The binder covers a mostly helical surface on its target, a response regulatory domain-containing protein from Bacillota. Acidic side chains lie there among proline, isoleucine and methionine, and neighboring loops complete the site.

Target sequence: MRQRYRIIIIDDDPITRMDLVEMLQEQGYNVVADGKNGEEAVALTQLWDPHLIIMDVKMPVMDGLTATGIIRGQSDASILLLTAYSHKDVVAKAKTKGVCAFLVKPVMEEEFLPAVETLLLEKQHTLEK

Starting sequence of the 66-residue minibinder: SDEEELAYYLRELQRLADAGDIPGAFRAIRQILKLIRIISRKHPELIPEMERIRIEAMATFRAAAQ

Modelled complex:
Amino acid sequence: MRQRYRIIIIDDDPITRMDLVEMLQEQGYNVVADGKNGEEAVALTQLWDPHLIIMDVKMPVMDGLTATGIIRGQSDASILLLTAYSHKDVVAKAKTKGVCAFLVKPVMEEEFLPAVETLLLEKQHTLEK
Amino acid sequence: SDEEELAYYLRELQRLADAGDIPGAFRAIRQILKLIRIISRKHPELIPEMERIRIEAMATFRAAAQ
Repeated sequence: MRQRYRIIIIDDDPITRMDLVEMLQEQGYNVVADGKNGEEAVALTQLWDPHLIIMDVKMPVMDGLTATGIIRGQSDASILLLTAYSHKDVVAKAKTKGVCAFLVKPVMEEEFLPAVETLLLEKQHTLEK
Repeated sequence: SDEEELAYYLRELQRLADAGDIPGAFRAIRQILKLIRIISRKHPELIPEMERIRIEAMATFRAAAQ
């Protein structure tokens, strides 16, 4: 069930961060932590060992692409990046760092919830092996 | 109704933003976003209008928070 998977949300905008957390919690997902920059993403990943990290690309202190590179060295968590731009350069960089999926902001519930479900179903299949 | 509550909080957001009450404005926009989700689930045909309202509400808050 949705509660068995640990999800972390990272976004520097407090409104967006709160809205994403509430979208997931209303659907019964287990959001174990949230943070505001890539350094917090790295730290929370170490602390919580999440199954899915949902993370903004553009953030102060440490951006999401940099955080992804560090996290990939430490964790098998699936990573969903949120980006203001669908530039090929951003997508290409993210693919080389092992990002599992992207969504373009503003993130709509109708796109967001199916993306989360898909990534967790893929994680479930991997864990069952 | 959910639409009447949404209209109330949109007016509150503007009033609180104009007054410089940023914590109050944050609470108002939280309720607005929650109501937008409720209305969008019940009335999918209204999703484009709900997205427009969300964009305007977030712009109002962000302008006040600077």

All structures here are computed models, and every binding outcome is a prediction drawn from them, not a measurement. Each mutant is made from, and compared with, the best design so far, called the baseline.

The first mutation is arginine 30 to glutamate, in the binder's second helix. The arginine lies against target Met18 and forms a salt bridge with Glu22. The predicted interaction is weakened. No reliable bound structure emerges, but an acid facing Glu22 would probably turn attraction into repulsion.

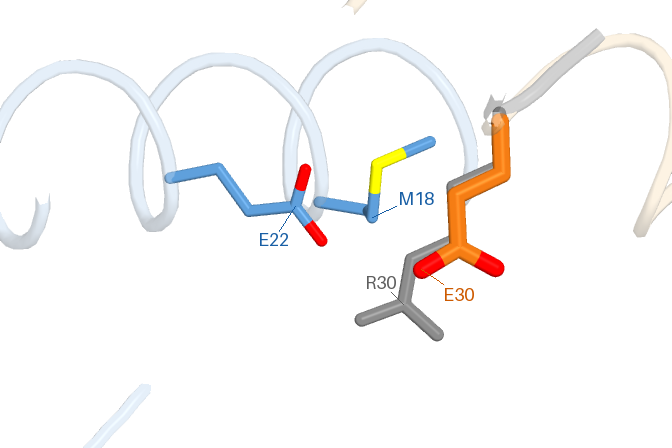
Arginine 30 to glutamate, overlaid on the baseline pose, with the old side chain gray, the new one orange, and target Met18 and Glu22 blue. The close-ups each come from a single predicted structure, whose polar contacts are dashed; the text follows the consensus of the predictions, so the two can differ.

One turn along, leucine 33 to valine alters a residue that rests on target Asp19. Predicted affinity is reduced. The complex is uncertain, though valine's shorter reach and poorer fit to a helix are both plausible causes.

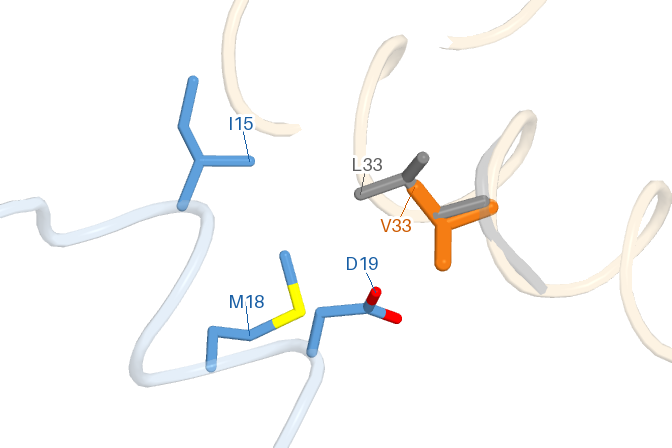
Leucine 33 to valine, overlaid on the baseline pose near target Ile15, Met18 and Asp19.

In the third helix, isoleucine 47 to tyrosine is paired with arginine 62 to histidine. The isoleucine grazes target Met108 and Glu110, while the arginine forms a salt bridge with Asp13. Modeled with the target, this mutant seems a weaker binder. It has no dependable pose, and this comparison alone cannot separate the two mutations.

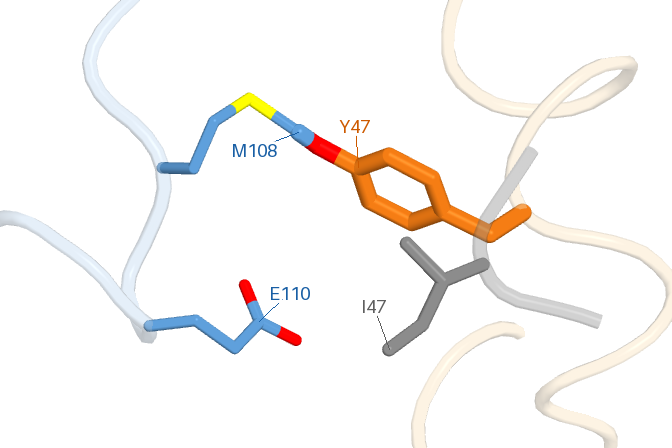
Isoleucine 47 to tyrosine, beside target Met108 and Glu110.

Arginine 30 to tyrosine, with isoleucine 47 to lysine, replaces the partner of target Met18 and Glu22 and the light contact with Met108 and Glu110. Computed affinity goes down. The new contacts are unclear, but both replacements of binder Arg30 give up its salt bridge, a possible shared cause.

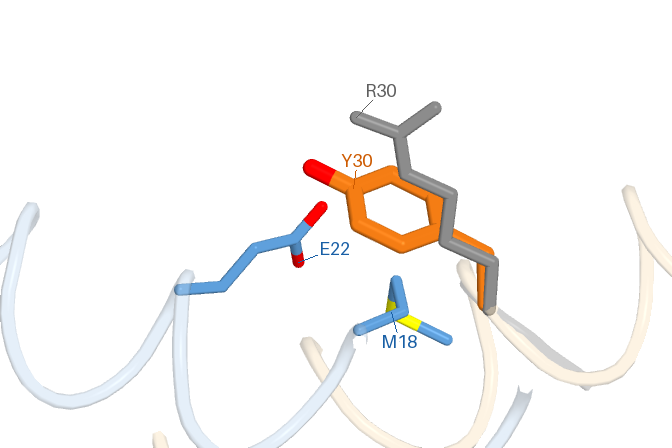
Arginine 30 to tyrosine, overlaid on the baseline pose near target Met18 and Glu22.

Arginine 62 to histidine is now made alone, at the salt bridge to target Asp13. The result is a large predicted gain, and this mutant becomes the baseline. Histidine hydrogen-bonds to the same aspartate, suggesting that a compact polar partner suits this loop better than a long, flexible one. Tyr47 therefore looks responsible for the earlier pair's loss.

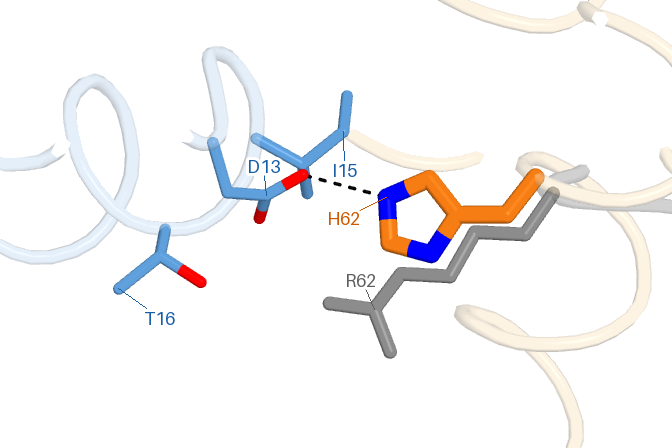
Arginine 62 to histidine, with target Asp13, Ile15 and Thr16.

Next come isoleucine 32 to valine, at a second-helix position with no steady target contact, and glutamate 51 to leucine, where the third helix meets target Pro106 and Met108. With both made, the binder is expected to bind far better, and both are carried forward. Val32 still has no lasting contact, Leu51 lies on the same two residues, and binder Phe26 picks up a contact with target Pro14. Leucine probably suits the nonpolar loop residues better than a charge does, although neither mutation is tested alone.

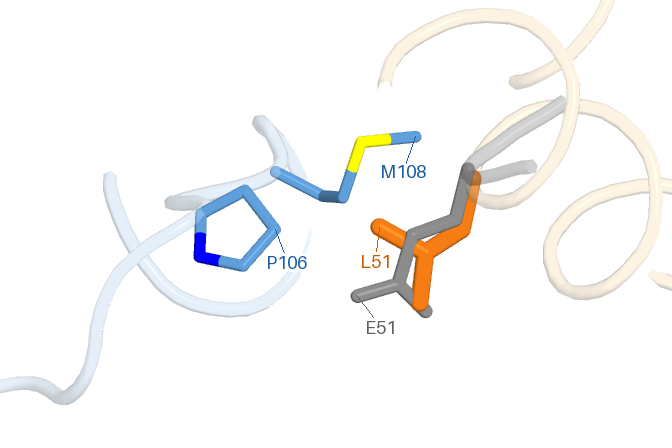
Glutamate 51 to leucine, with target Pro106 and Met108.

Leucine 33 to glutamate and phenylalanine 61 to tyrosine change residues that touch target Asp19 and Ile15, respectively. The predicted interaction is greatly weakened, leaving no trustworthy pose. Glutamate may repel Asp19, and tyrosine's hydroxyl may be costly to bury against Ile15; either could contribute.

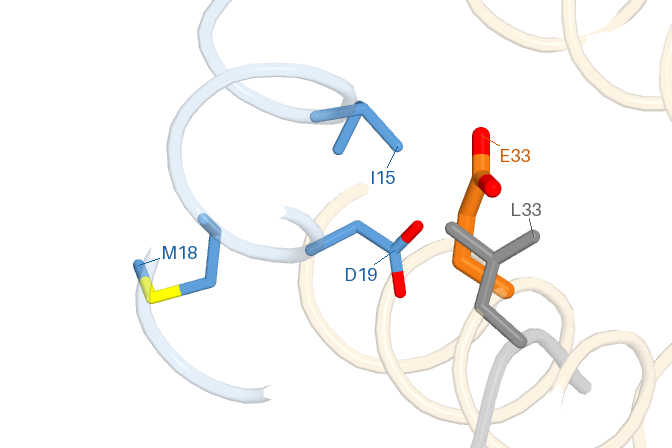
Leucine 33 to glutamate, near target Ile15, Met18 and Asp19.

Histidine 62 to leucine replaces the hydrogen-bond partner of target Asp13. Predicted affinity is sharply reduced. Leucine finds no stable contact, and binder Phe26 loses its contact with target Pro14. Arginine and histidine can both donate hydrogen bonds to an aspartate, whereas leucine cannot, so compactness alone seems insufficient.

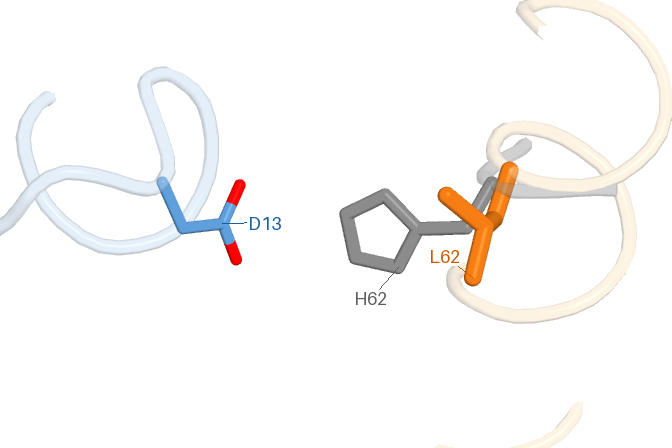
Histidine 62 to leucine, beside target Asp13.

Arginine 54 to lysine alters a third-helix residue that forms a salt bridge with target Asp19. The modeled mutant seems a stronger binder and becomes the baseline. Lysine keeps the bridge and adds a hydrogen bond to the backbone of target Val107. Its smaller charged group apparently fits where it can engage helix and loop together.

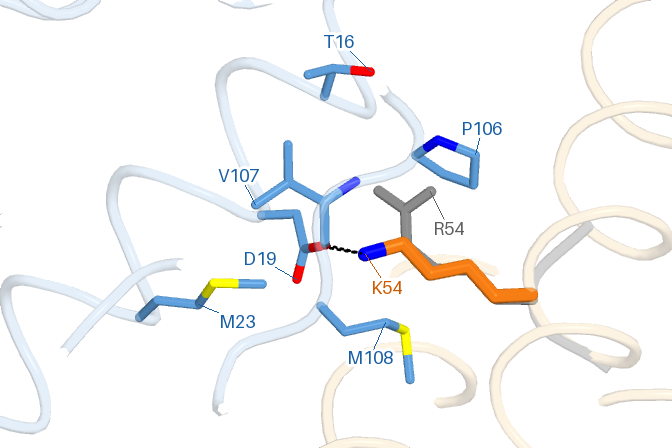
Arginine 54 to lysine, with target Asp19 and Val107 among its neighbors.

Isoleucine 47 to arginine changes a side chain that now rests against target Glu110. Computed affinity stays about level, so the baseline stands. Arginine also lies against Glu110, and binder Arg37 gains a contact with target Glu109. No new salt bridge appears, a reminder that neighboring opposite charges need not pair.

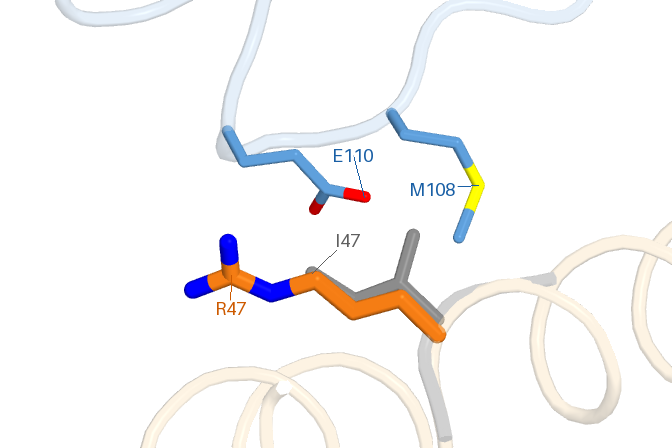
Isoleucine 47 to arginine, beside target Met108 and Glu110.

Leucine 51 to valine shortens the residue covering target Pro106 and Met108. The prediction is rough parity with the baseline, and leucine stays. Valine touches only Met108, while binder Lys54 now meets target Pro106 and binder Arg37 meets target Glu109. These additions may offset the lost packing.

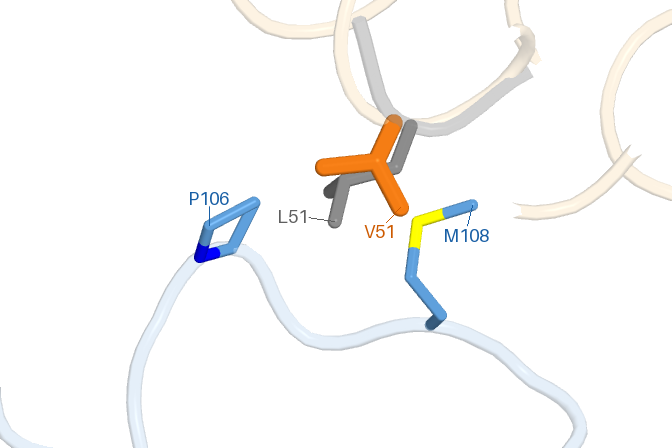
Leucine 51 to valine, with target Pro106 and Met108.

Arginine 37 to asparagine comes with serine 40 to valine, both in the second helix. The arginine forms salt bridges with target Asp19, Glu22 and Glu26 and leans on Met23; the serine only brushes Met108. With these mutations, the binder is expected to bind far worse. Asn37 hydrogen-bonds to Asp19 and touches Met23 and Glu109, while Val40 remains marginal. Losing the salt bridges is the likeliest cause, though the pair does not isolate it.

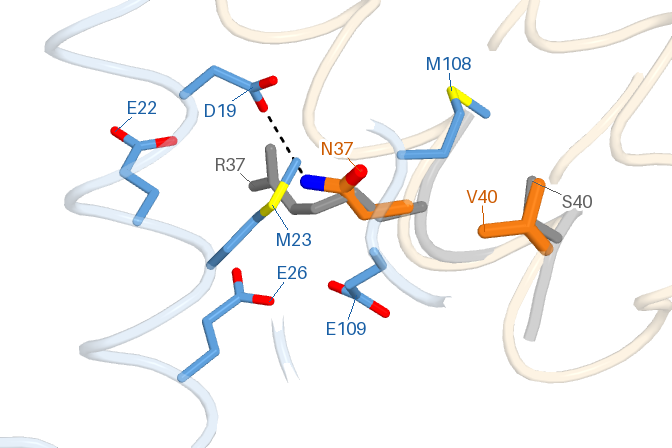
Arginine 37 to asparagine and serine 40 to valine, with target Asp19, Glu22, Met23, Glu26, Met108 and Glu109.

Arginine 37 to lysine offers a different positive group to the same three target acids. The predicted interaction is much weakened, and the binder cannot be placed with confidence. Charge alone is apparently not enough: arginine's broad guanidinium group can share hydrogen bonds among several carboxylates in a way lysine may not match.

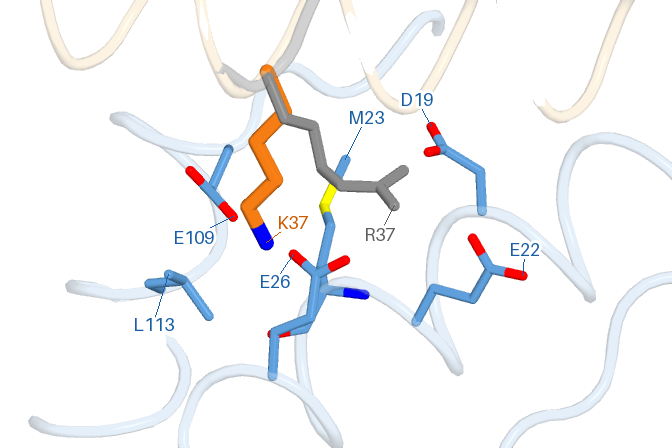
Arginine 37 to lysine, overlaid on the baseline pose near target Asp19, Glu22, Met23 and Glu26.

Leucine 51 to methionine returns to the contact with target Pro106 and Met108. Predicted affinity is essentially unchanged, and the baseline is kept. Methionine covers both residues. With leucine, valine and methionine faring alike, nonpolar character seems to matter more here than exact shape.

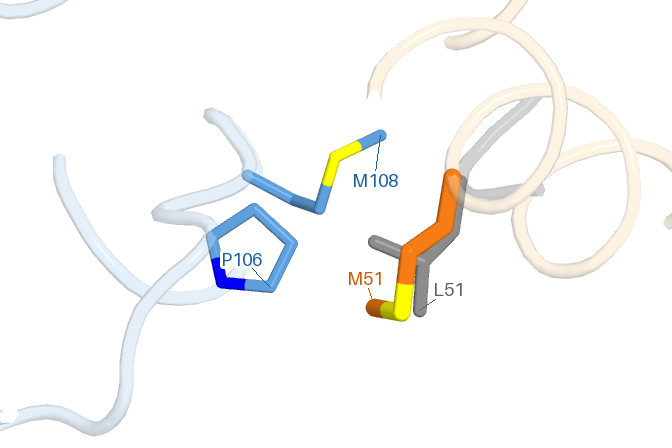
Leucine 51 to methionine, with target Pro106 and Met108.

Arginine 37 to methionine puts a long, neutral side chain where arginine meets the target's acid cluster and Met23. The modeled mutant seems a far weaker binder. No convincing pose is found. Methionine can mimic arginine's hydrocarbon stem but not its tip, so all three replacements point toward the guanidinium group.

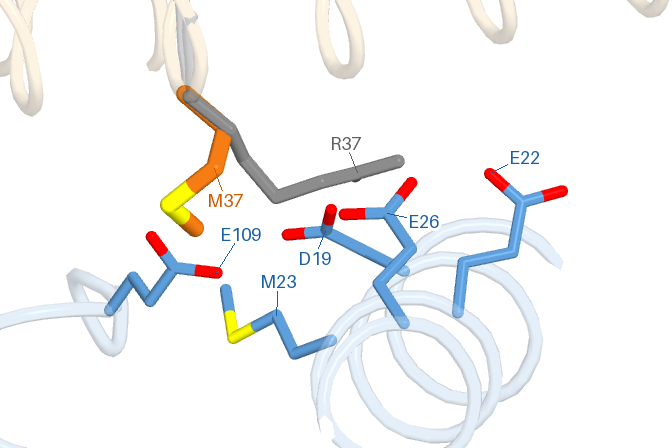
Arginine 37 to methionine, overlaid on the baseline pose near target Asp19, Glu22, Met23 and Glu26.

Phenylalanine 26 to leucine is combined with lysine 54 to arginine. The second-helix phenylalanine covers target Pro14, Ile15 and Met18, and the lysine links Asp19 to the Val107 backbone. Computed affinity drops steeply. Leu26 only skims Ile15, and Arg54 keeps the salt bridge without the backbone bond. Arginine has already ranked below lysine here, and the loss of the ring's broad nonpolar contact probably adds to the cost.

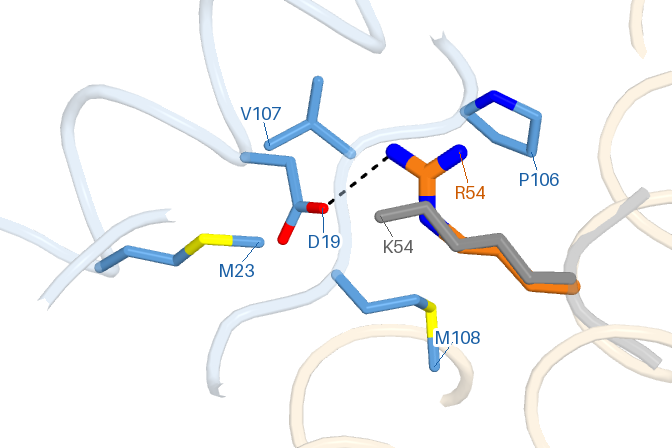
Lysine 54 to arginine, with target Asp19, Met23, Pro106, Val107 and Met108.

Lysine 54 to tyrosine places an aromatic ring at that same link between target Asp19 and Val107. The result is a large predicted loss against the baseline. The bound arrangement is uncertain, but tyrosine lacks the charge that lysine and arginine both offer Asp19, and it may also crowd the site.

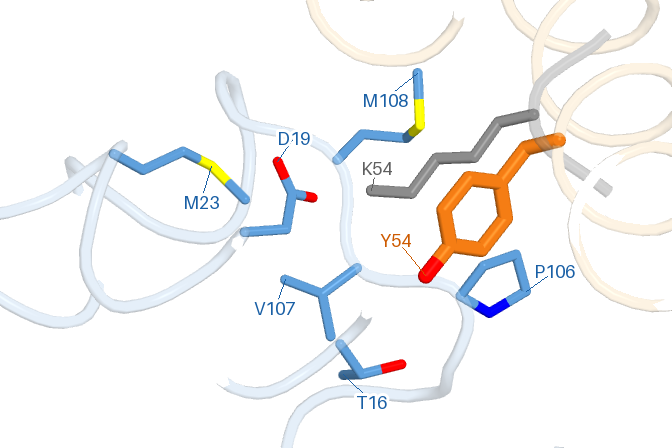
Lysine 54 to tyrosine, with target Asp19 and Val107 among its neighbors.

Isoleucine 36 to tryptophan enlarges a second-helix residue that scarcely reaches target Met108. With this mutation, the binder is expected to bind much worse. Tryptophan does settle against Met108, but binder Arg37 loses target Met23, binder Ile47 loses target Glu110, and binder Lys54 loses its bond to the target backbone. The bulky ring seems to make its own contact by displacing others.

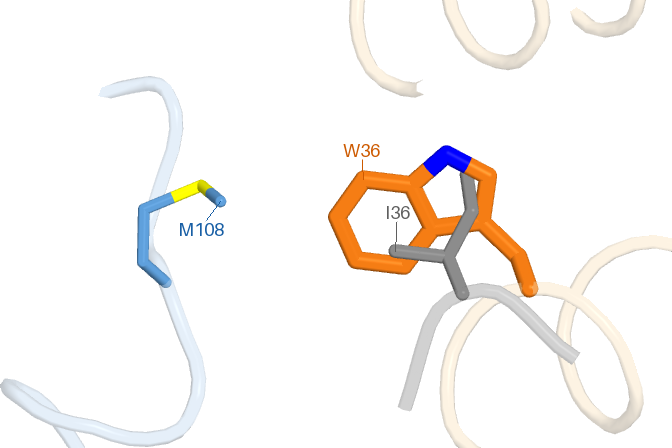
Isoleucine 36 to tryptophan, beside target Met108.

The best design overall carries isoleucine 32 to valine, glutamate 51 to leucine, arginine 54 to lysine and arginine 62 to histidine. It is predicted to bind far better than the start, and its interface is modeled with confidence.

Final sequence: SDEEELAYYLRELQRLADAGDIPGAFRAIRQVLKLIRIISRKHPELIPEMLRIKIEAMATFHAAAQ

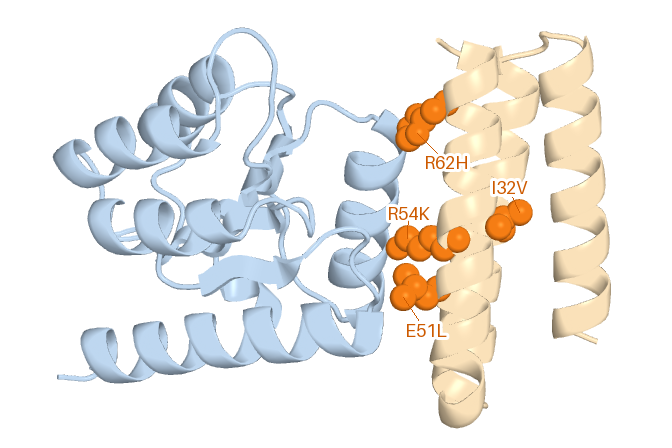
The final complex, with the target pale blue, the binder pale orange, and side chains that differ from the start as orange spheres.

Against this target, the predictions favor a binder that meets the acids with particular polar side chains: arginine at 37 for Asp19, Glu22 and Glu26, arginine at 30 for Glu22, lysine at 54 for Asp19 and the Val107 backbone, and histidine at 62 for Asp13. Binder Arg41 also pairs with target Glu26 and Glu109, though it is never varied. Around these, the models favor nonpolar cover, with binder Phe26, Ile29, Met58 and Phe61 gathered on target Ile15, leucine at 33, and leucine, valine or methionine at 51 against target Met108. Binder position 47 accepts isoleucine or arginine, but apparently not tyrosine.

The predictions disfavor acids facing the target's acidic helix, a nonpolar residue at binder position 62, and bulky rings at 36 or 54. They also argue against treating arginine and lysine as interchangeable, since position 37 prefers the first and position 54 the second.